# Nanobody substitutions against a bacterial SCP2 domain

The target was an SCP2 domain-containing protein from Pseudomonadota, possibly one domain of a longer chain. Its binding site combined helices and loops, with hydrophobic side chains among charged ones.

Target sequence: MTLPLETLKERAAGDALLARFALDFDCALLIGDGDTDWLVRITRGEVVQVTKGPFIMPKTDLRLRAASDTWSKFLAPVPPPGYHDLLALRRFRRIQIEGDIQLMSAYLFYLKRLFALLRA

Starting nanobody (VHH): QVQLQESGGGLVQPGGSLRLSCAASGSTDNIVAMGWYRQDPGKGRELVALIFKGGGTSYAGSVKGRFTISRDNAKNTVYLEMSSLKPEDTAVYYCNALLLGRGDSFKDFWGQGTQVTVSS

Predicted complex (target, then binder):
Amino acid sequence: MTLPLETLKERAAGDALLARFALDFDCALLIGDGDTDWLVRITRGEVVQVTKGPFIMPKTDLRLRAASDTWSKFLAPVPPPGYHDLLALRRFRRIQIEGDIQLMSAYLFYLKRLFALLRA
Amino acid sequence: QVQLQESGGGLVQPGGSLRLSCAASGSTDNIVAMGWYRQDPGKGRELVALIFKGGGTSYAGSVKGRFTISRDNAKNTVYLEMSSLKPEDTAVYYCNALLLGRGDSFKDFWGQGTQVTVSS
């Protein structure tokens, strides 16, 4: 099972919680699903572009990468303990987080909601 | 479970000021944001102002520069300082608390509302 990132822009459009967390958030967010990278461009809290890789030296603010098996467990209707949210993935070293960590901390609830929208 | 108690509404002339208060009680540890919404009869609730646990704030464009939200974390109380009030600010104002549960589930709790009337 892969992250349904092709539909993220549609899932995020008009989402009331994302709007509440937006705070003029600007981010070029790279999401790695196994060997496949995705670039998510967020402008003023709106997901404006989602592009499937591969990329050559993309400009990114934040990069979140995990194995496809990790994302499959995270996306389960009832995730196993340790896979239930992004901080659990980080705590147990199941996700690689690189880039602007202060930006991630400032917009943590936006990011939590964004990934929760991928659960279906 | 969270209970919200609003106070401070009333009748004021155009150009006047009011201060709304909202005290949260109950299981408040998981509150990640508090804020104010307002509602005209027959319409949906619209966001007025939010304040996050970390101190970040957000305002509707129609009130920016006139309203200020603040929080006393020790009292789990948020305040809305309203100045330069206009007849179009007339509404029932609802306090909201947003809680974060397991698996990044978000849940809203609402107060009973307080009437603000701006009239000559």

Numbering runs sequentially along each chain, without an antibody scheme. All structures, and all verdicts on whether binding rose, fell or held steady, came from computation rather than experiment.

Initially, the binder's Val32, Phe52, Leu98, Leu100 and Phe106 covered a hydrophobic patch comprising the target's Leu17, Phe21, Leu23 and Phe109. Binder Tyr37, Asn96 and Asp108 made polar contacts with target Arg20, while binder Asp104 paired with target Lys112. Each design modified the best design so far and was compared with it.

## 1. L98Y and F106H

These CDR3 substitutions were predicted to be very harmful. Both original side chains had rested against the target's Leu17 and Phe21. The variant had no reliable pose, but more polar rings may have suited that greasy surface poorly.

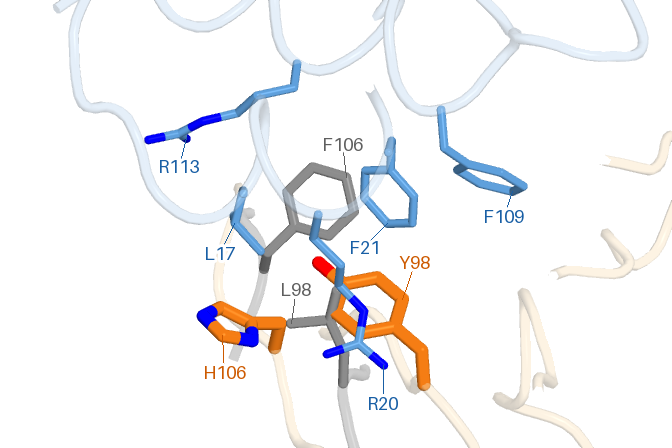
L98Y and F106H near target Leu17, Arg20 and Phe21, with old side chains gray, new ones orange and target residues blue. The close-ups each come from a single predicted structure, whose polar contacts are dashed; the description keeps to bonds found in a majority of the models.

## 2. N96E and D108P

This CDR3 pair was predicted to be harmful. Asn96 had hydrogen-bonded to target Arg20, and Asp108 had formed a salt bridge with it. No dependable pose emerged, though proline cannot supply that charge and also restricts the backbone.

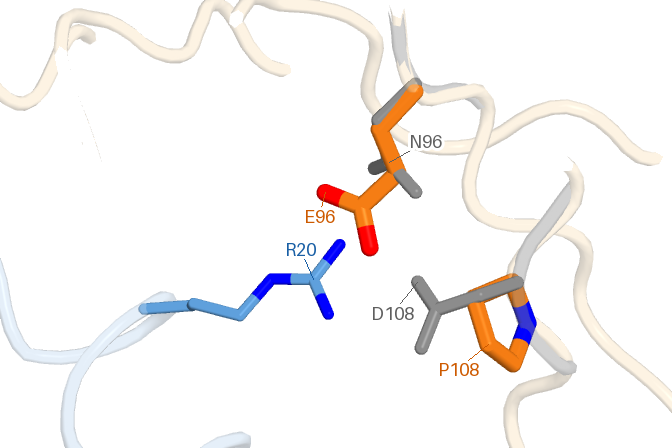
N96E and D108P near target Arg20, laid onto the earlier pose.

## 3. L100E and G103R

Together, these CDR3 substitutions were predicted to be helpful, and both were kept. Glu100 exchanged leucine's packing on target Phe109 and Lys112 for a salt bridge with that lysine. Arg103 preserved glycine's backbone hydrogen bond to target Arg119 and added packing on Pro79. Either gain could have mattered.

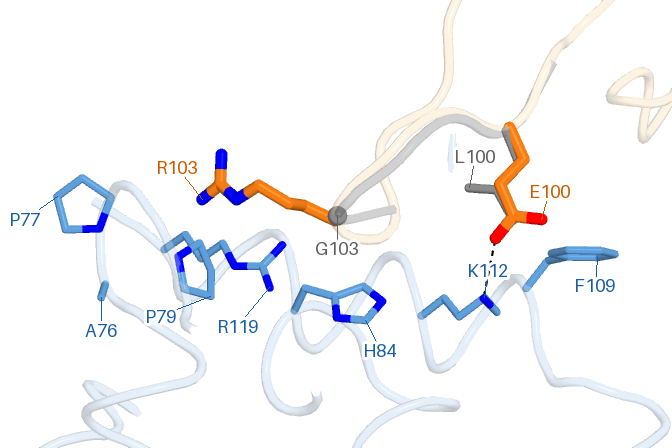
L100E and G103R near target Pro79, Phe109, Lys112 and Arg119.

## 4. V32T, L98E and R103Q

The prediction for this trio was strongly harmful. Val32 in CDR1 had touched target Phe109, Leu98 the Leu17/Phe21 patch, and Arg103 the target's Pro79. The new pose was uncertain; placing a charge against hydrophobic residues was one plausible cost.

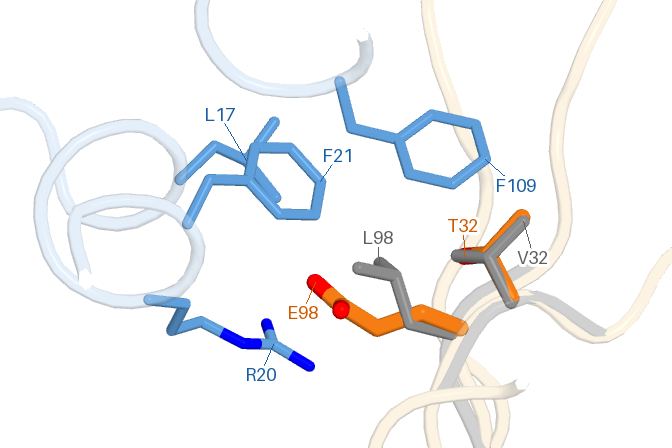
V32T and L98E near target Leu17, Arg20, Phe21 and Phe109, laid onto the earlier pose.

## 5. A33L and G56R

This pair was predicted to be helpful and joined the best design so far. Neither small residue had made steady target contact. Leu33 in CDR1 now reached target Phe21, probably extending the hydrophobic cover, while Arg56 in CDR2 grazed target Leu23 and Tyr107.

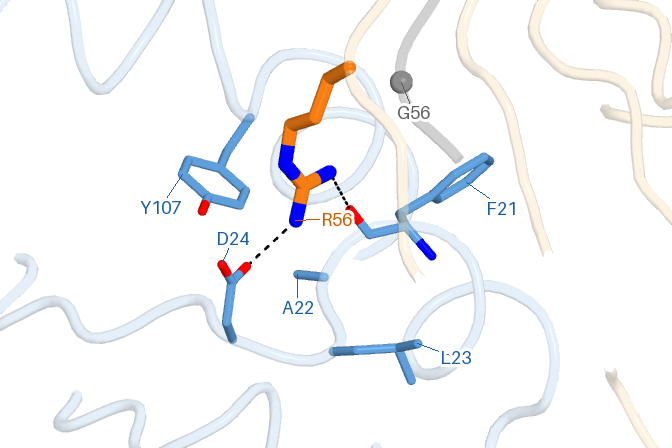
G56R near target Leu23 and Tyr107.

## 6. L50N, F52L and N96L

These substitutions were predicted to be harmful. In CDR2, Asn50 lost most of leucine's contact with target Arg20, and position 52 shifted from target Phe21 to Leu23. Leu96 packed against that arginine instead of hydrogen-bonding to it. Responsibility could not be assigned from this design alone.

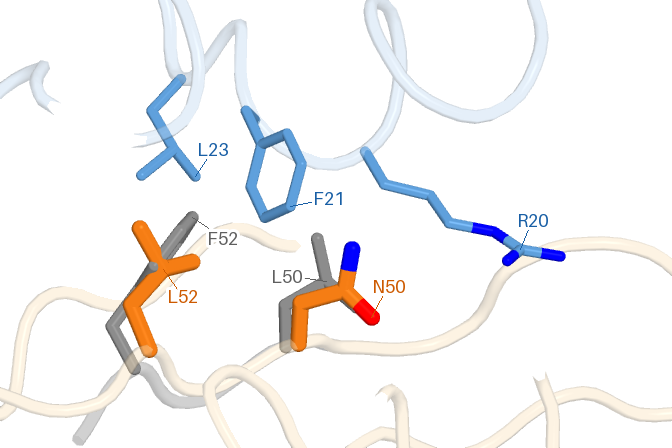
L50N and F52L near target Arg20, Phe21 and Leu23.

## 7. L50N and N96L

Without F52L, the pair was predicted to be very harmful. Leu96 again lay against target Arg20, while Asn50 traded packing for a hydrogen bond to that residue's backbone. Comparison with design 6 suggested that F52L had softened the damage.

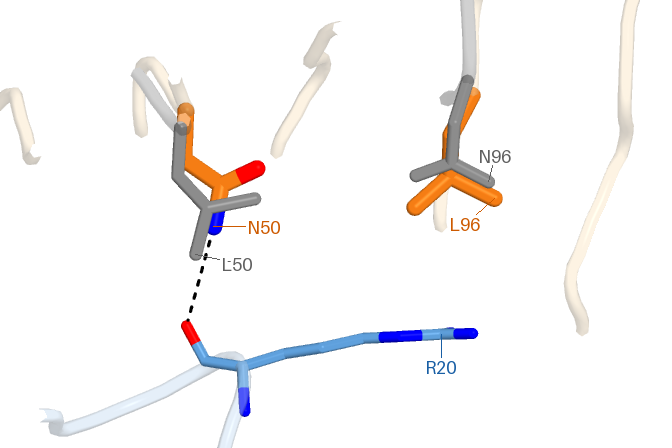
L50N and N96L around target Arg20.

## 8. R102P and D108E

These CDR3 substitutions were predicted to be severely harmful. Position 102 had no steady target contact before or after, and Glu108 retained the salt bridge to target Arg20. The contacts left the loss unexplained, although proline might have strained the loop.

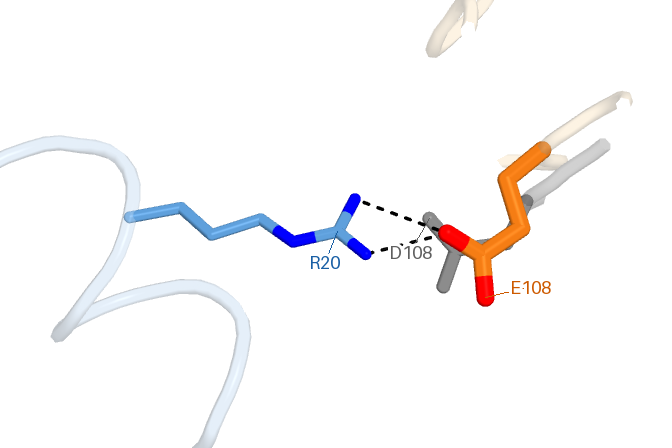
D108E beside target Arg20.

## 9. E100W and R103F

Introducing these aromatics was predicted to be harmful. Trp100 packed on target Phe109 and Lys112 but gave up the salt bridge. Phe103 touched target Val78, Pro79 and His84 but lost arginine's hydrogen bond to the Pro77 backbone. Binder Asp104 also lost its backbone bond to target Leu86. Extra packing apparently did not repay the polar losses.

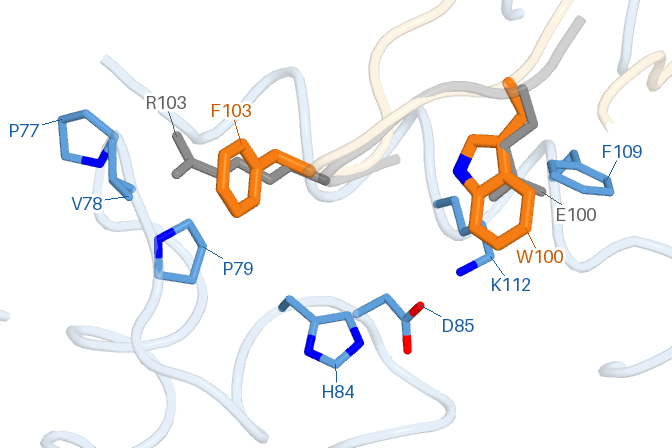
E100W and R103F near target Pro77, Pro79, His84, Phe109 and Lys112.

## 10. L33N and F52I

A very harmful effect was predicted for this pair. Both original residues had packed on target Phe21. Asn33 instead hydrogen-bonded to the backbone of target Arg20, and Ile52 only brushed the phenylalanine, so uncovering that ring was a likely cost.

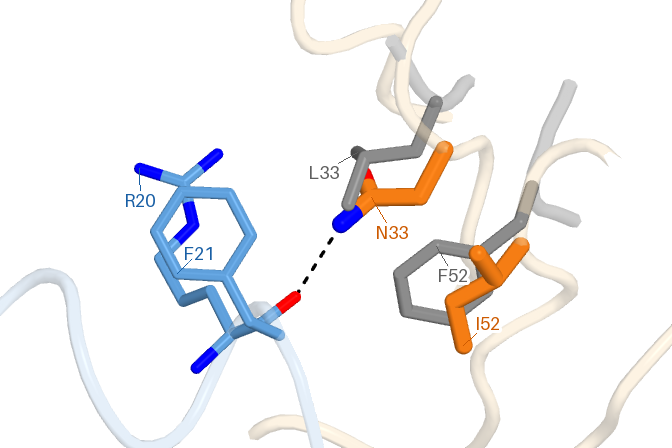
L33N and F52I near target Arg20 and Phe21.

## 11. F52L, N96L and S105T

This combination was predicted to be helpful and was carried forward. Position 52 moved from target Phe21 to Leu23, and binder Arg56 gained a hydrogen bond to the backbone of target Ala106. Leu96 gave up the hydrogen bond to target Arg20, touching it only lightly. Position 105 in CDR3 still made no steady contact. The contrast with design 6 implicated L50N in that earlier loss, although S105T also differed.

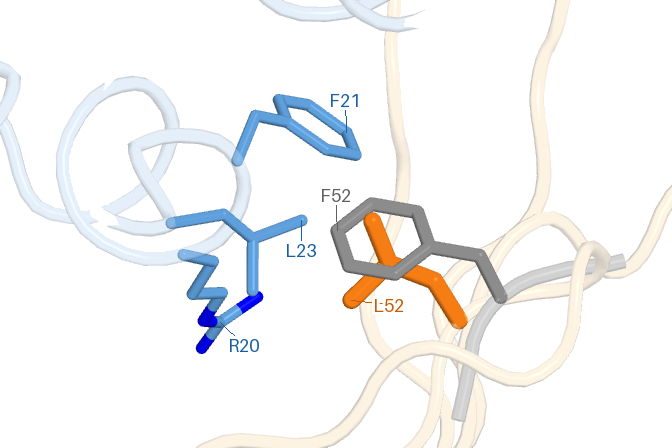
F52L near target Arg20, Phe21 and Leu23.

## 12. L96N and D104L

These substitutions were predicted to be harmful. Asn96 restored the hydrogen bond to target Arg20. Leu104 packed on target Phe74, Phe115 and Ala116, among others, but forfeited aspartate's salt bridge to Lys112 and hydrogen bond to the Leu86 backbone. Those bonds may have outweighed aspartate's awkward closeness to the like-charged target Asp85.

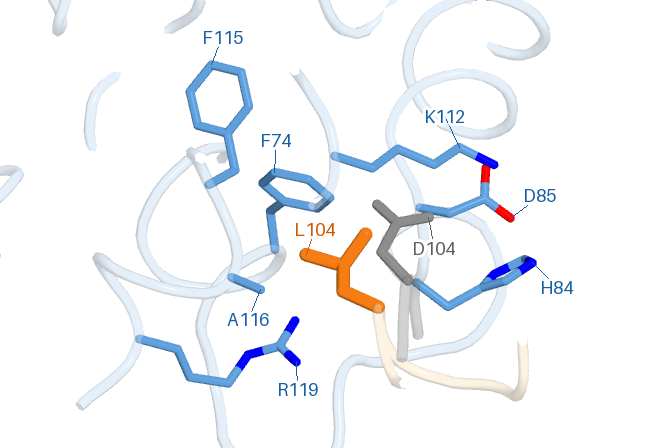
D104L near target Phe74, Asp85, Lys112, Phe115 and Ala116.

## 13. E100Q and D104F

Replacing both acids was predicted to be very harmful. Each had formed a salt bridge with target Lys112. The variant could not be placed confidently, but leaving that lysine without its charged partners was a reasonable suspect.

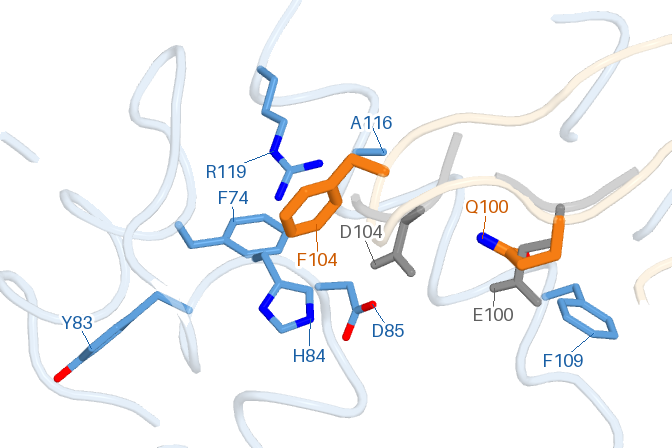
E100Q and D104F near target Phe74, Asp85 and Phe109, laid onto the earlier pose.

## 14. L98I and R103Y

This pair was predicted to be harmless, with no clear gain, and was not adopted. Ile98 stayed on target Leu17 while exchanging Phe21 for Arg20. Tyr103 kept the contacts with target Pro79 and Arg119 and added His84. Both positions seemed to allow some variety.

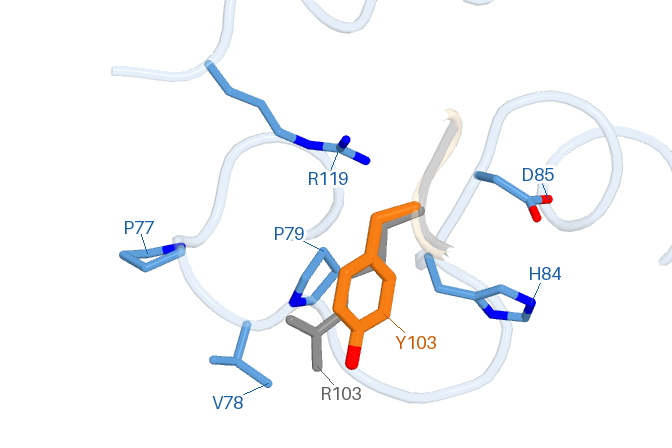
R103Y near target Pro79, His84 and Arg119.

## 15. L52V and D104E

Though conservative, these substitutions were predicted to be highly harmful. Val52 lost leucine's packing on target Leu23. Glu104 kept aspartate's contacts and added a salt bridge to target Arg119, but binder Glu100 now also lay near target Asp85. Lost packing or crowded negative charges could have been responsible.

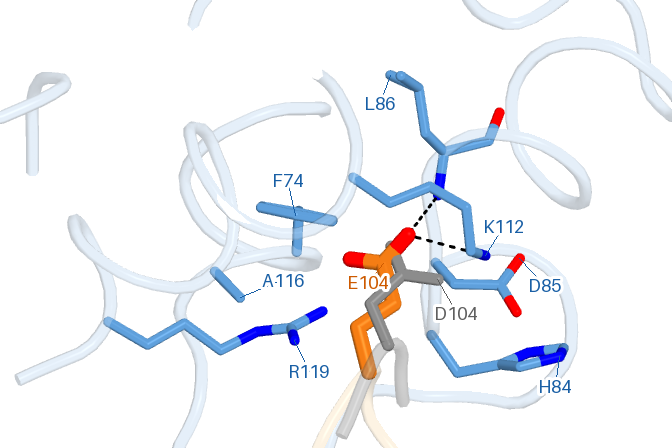
D104E near target Asp85, Leu86, Lys112 and Arg119.

## 16. V32Y and L98E

This design's substitutions were predicted to be very harmful. Val32 had contacted target Phe21 and Phe109, and Leu98 the target's Leu17 and Phe21. As in design 4, glutamate at 98 came without a trustworthy pose, though again position 32 changed too.

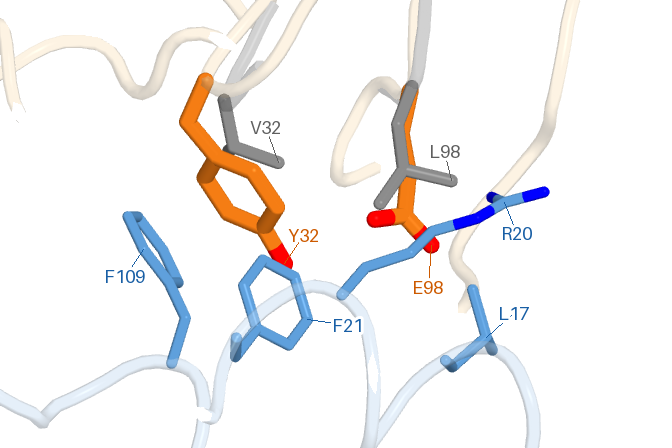
V32Y and L98E near target Leu17, Phe21 and Phe109, laid onto the earlier pose.

## 17. K53S and L98V

Shortening these side chains was predicted to be helpful, and both substitutions were retained. Ser53 in CDR2 skimmed target Phe109, where lysine had made no steady contact. Val98 left target Leu17 and Phe21 for Arg20, against which binder Leu96 now also packed. A snugger fit around the arginine's hydrocarbon stem might explain the gain.

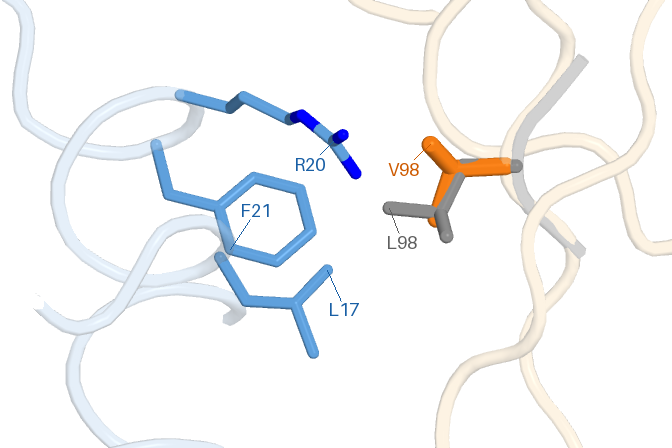
L98V near target Leu17, Arg20 and Phe21.

## 18. L96Q and V98W

These were predicted to be strongly harmful. Both original residues had packed on target Arg20, whereas Gln96 made no steady contact and Trp98 lay on target Leu17. Binder Asp108 also lost its salt bridge, suggesting that the arrangement around the arginine had been disrupted.

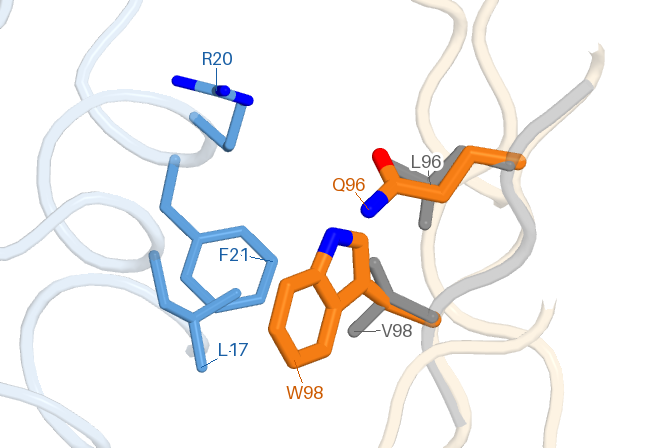
L96Q and V98W near target Leu17, Arg20 and Phe21.

## 19. T57S, S58T and L96Y

This trio was predicted to be harmful. In CDR2, position 57 still only grazed target Leu23, while Thr58 touched it more firmly than serine had. Tyr96 kept the packing on target Arg20 and added a hydrogen bond. These contacts did not account for the decline.

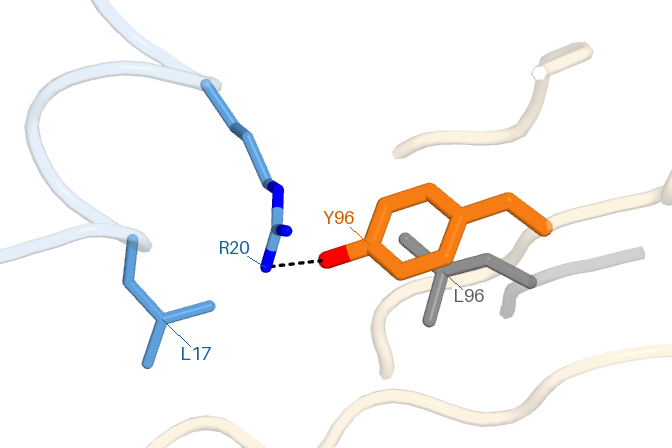
L96Y near target Leu17 and Arg20.

## The overall best design

Design 17 was best overall, with a confidently modelled interface and much better predicted binding than the start. It carried A33L, F52L, K53S, G56R, N96L, L98V, L100E, G103R and S105T.

Final sequence: QVQLQESGGGLVQPGGSLRLSCAASGSTDNIVLMGWYRQDPGKGRELVALILSGGRTSYAGSVKGRFTISRDNAKNTVYLEMSSLKPEDTAVYYCLAVLEGRRDTFKDFWGQGTQVTVSS

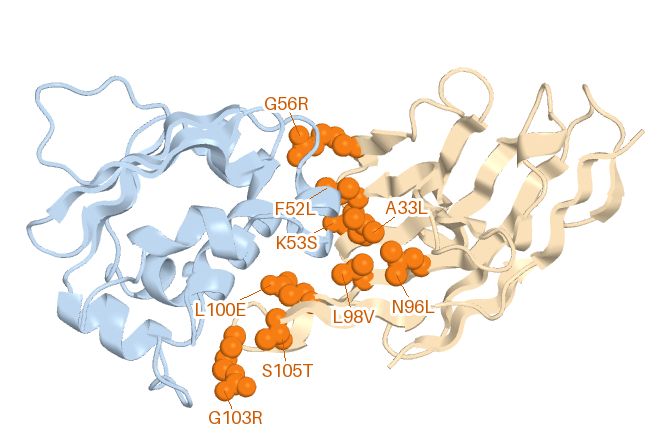
The final complex, with the target pale blue, the binder pale orange and side chains differing from the start as orange spheres.

## What this target wants

The predictions favored surrounding target Arg20 with aliphatic side chains at binder positions 33, 50, 96 and 98, while Tyr37 and Asp108 supplied a hydrogen bond and a salt bridge. They also favored hydrophobic cover: binder Val32, Leu33 and Phe106 on target Phe21, and binder Leu52 on target Leu23.

Target Lys112 was best served by the binder's acidic Glu100 and Asp104. Binder Arg56 and Arg103 combined packing with hydrogen bonds to the target backbone, although tyrosine appeared tolerable at 103.

Because substitutions came in groups, individual preferences remain inferences. The predictions argued against asparagine at 33 or 50, charged or aromatic residues at 98, proline at 102 or 108, and trading the acids at 100 and 104 for hydrophobic bulk. Even lengthening Asp104 or Asp108 to glutamate appeared only in designs with much weaker predicted binding.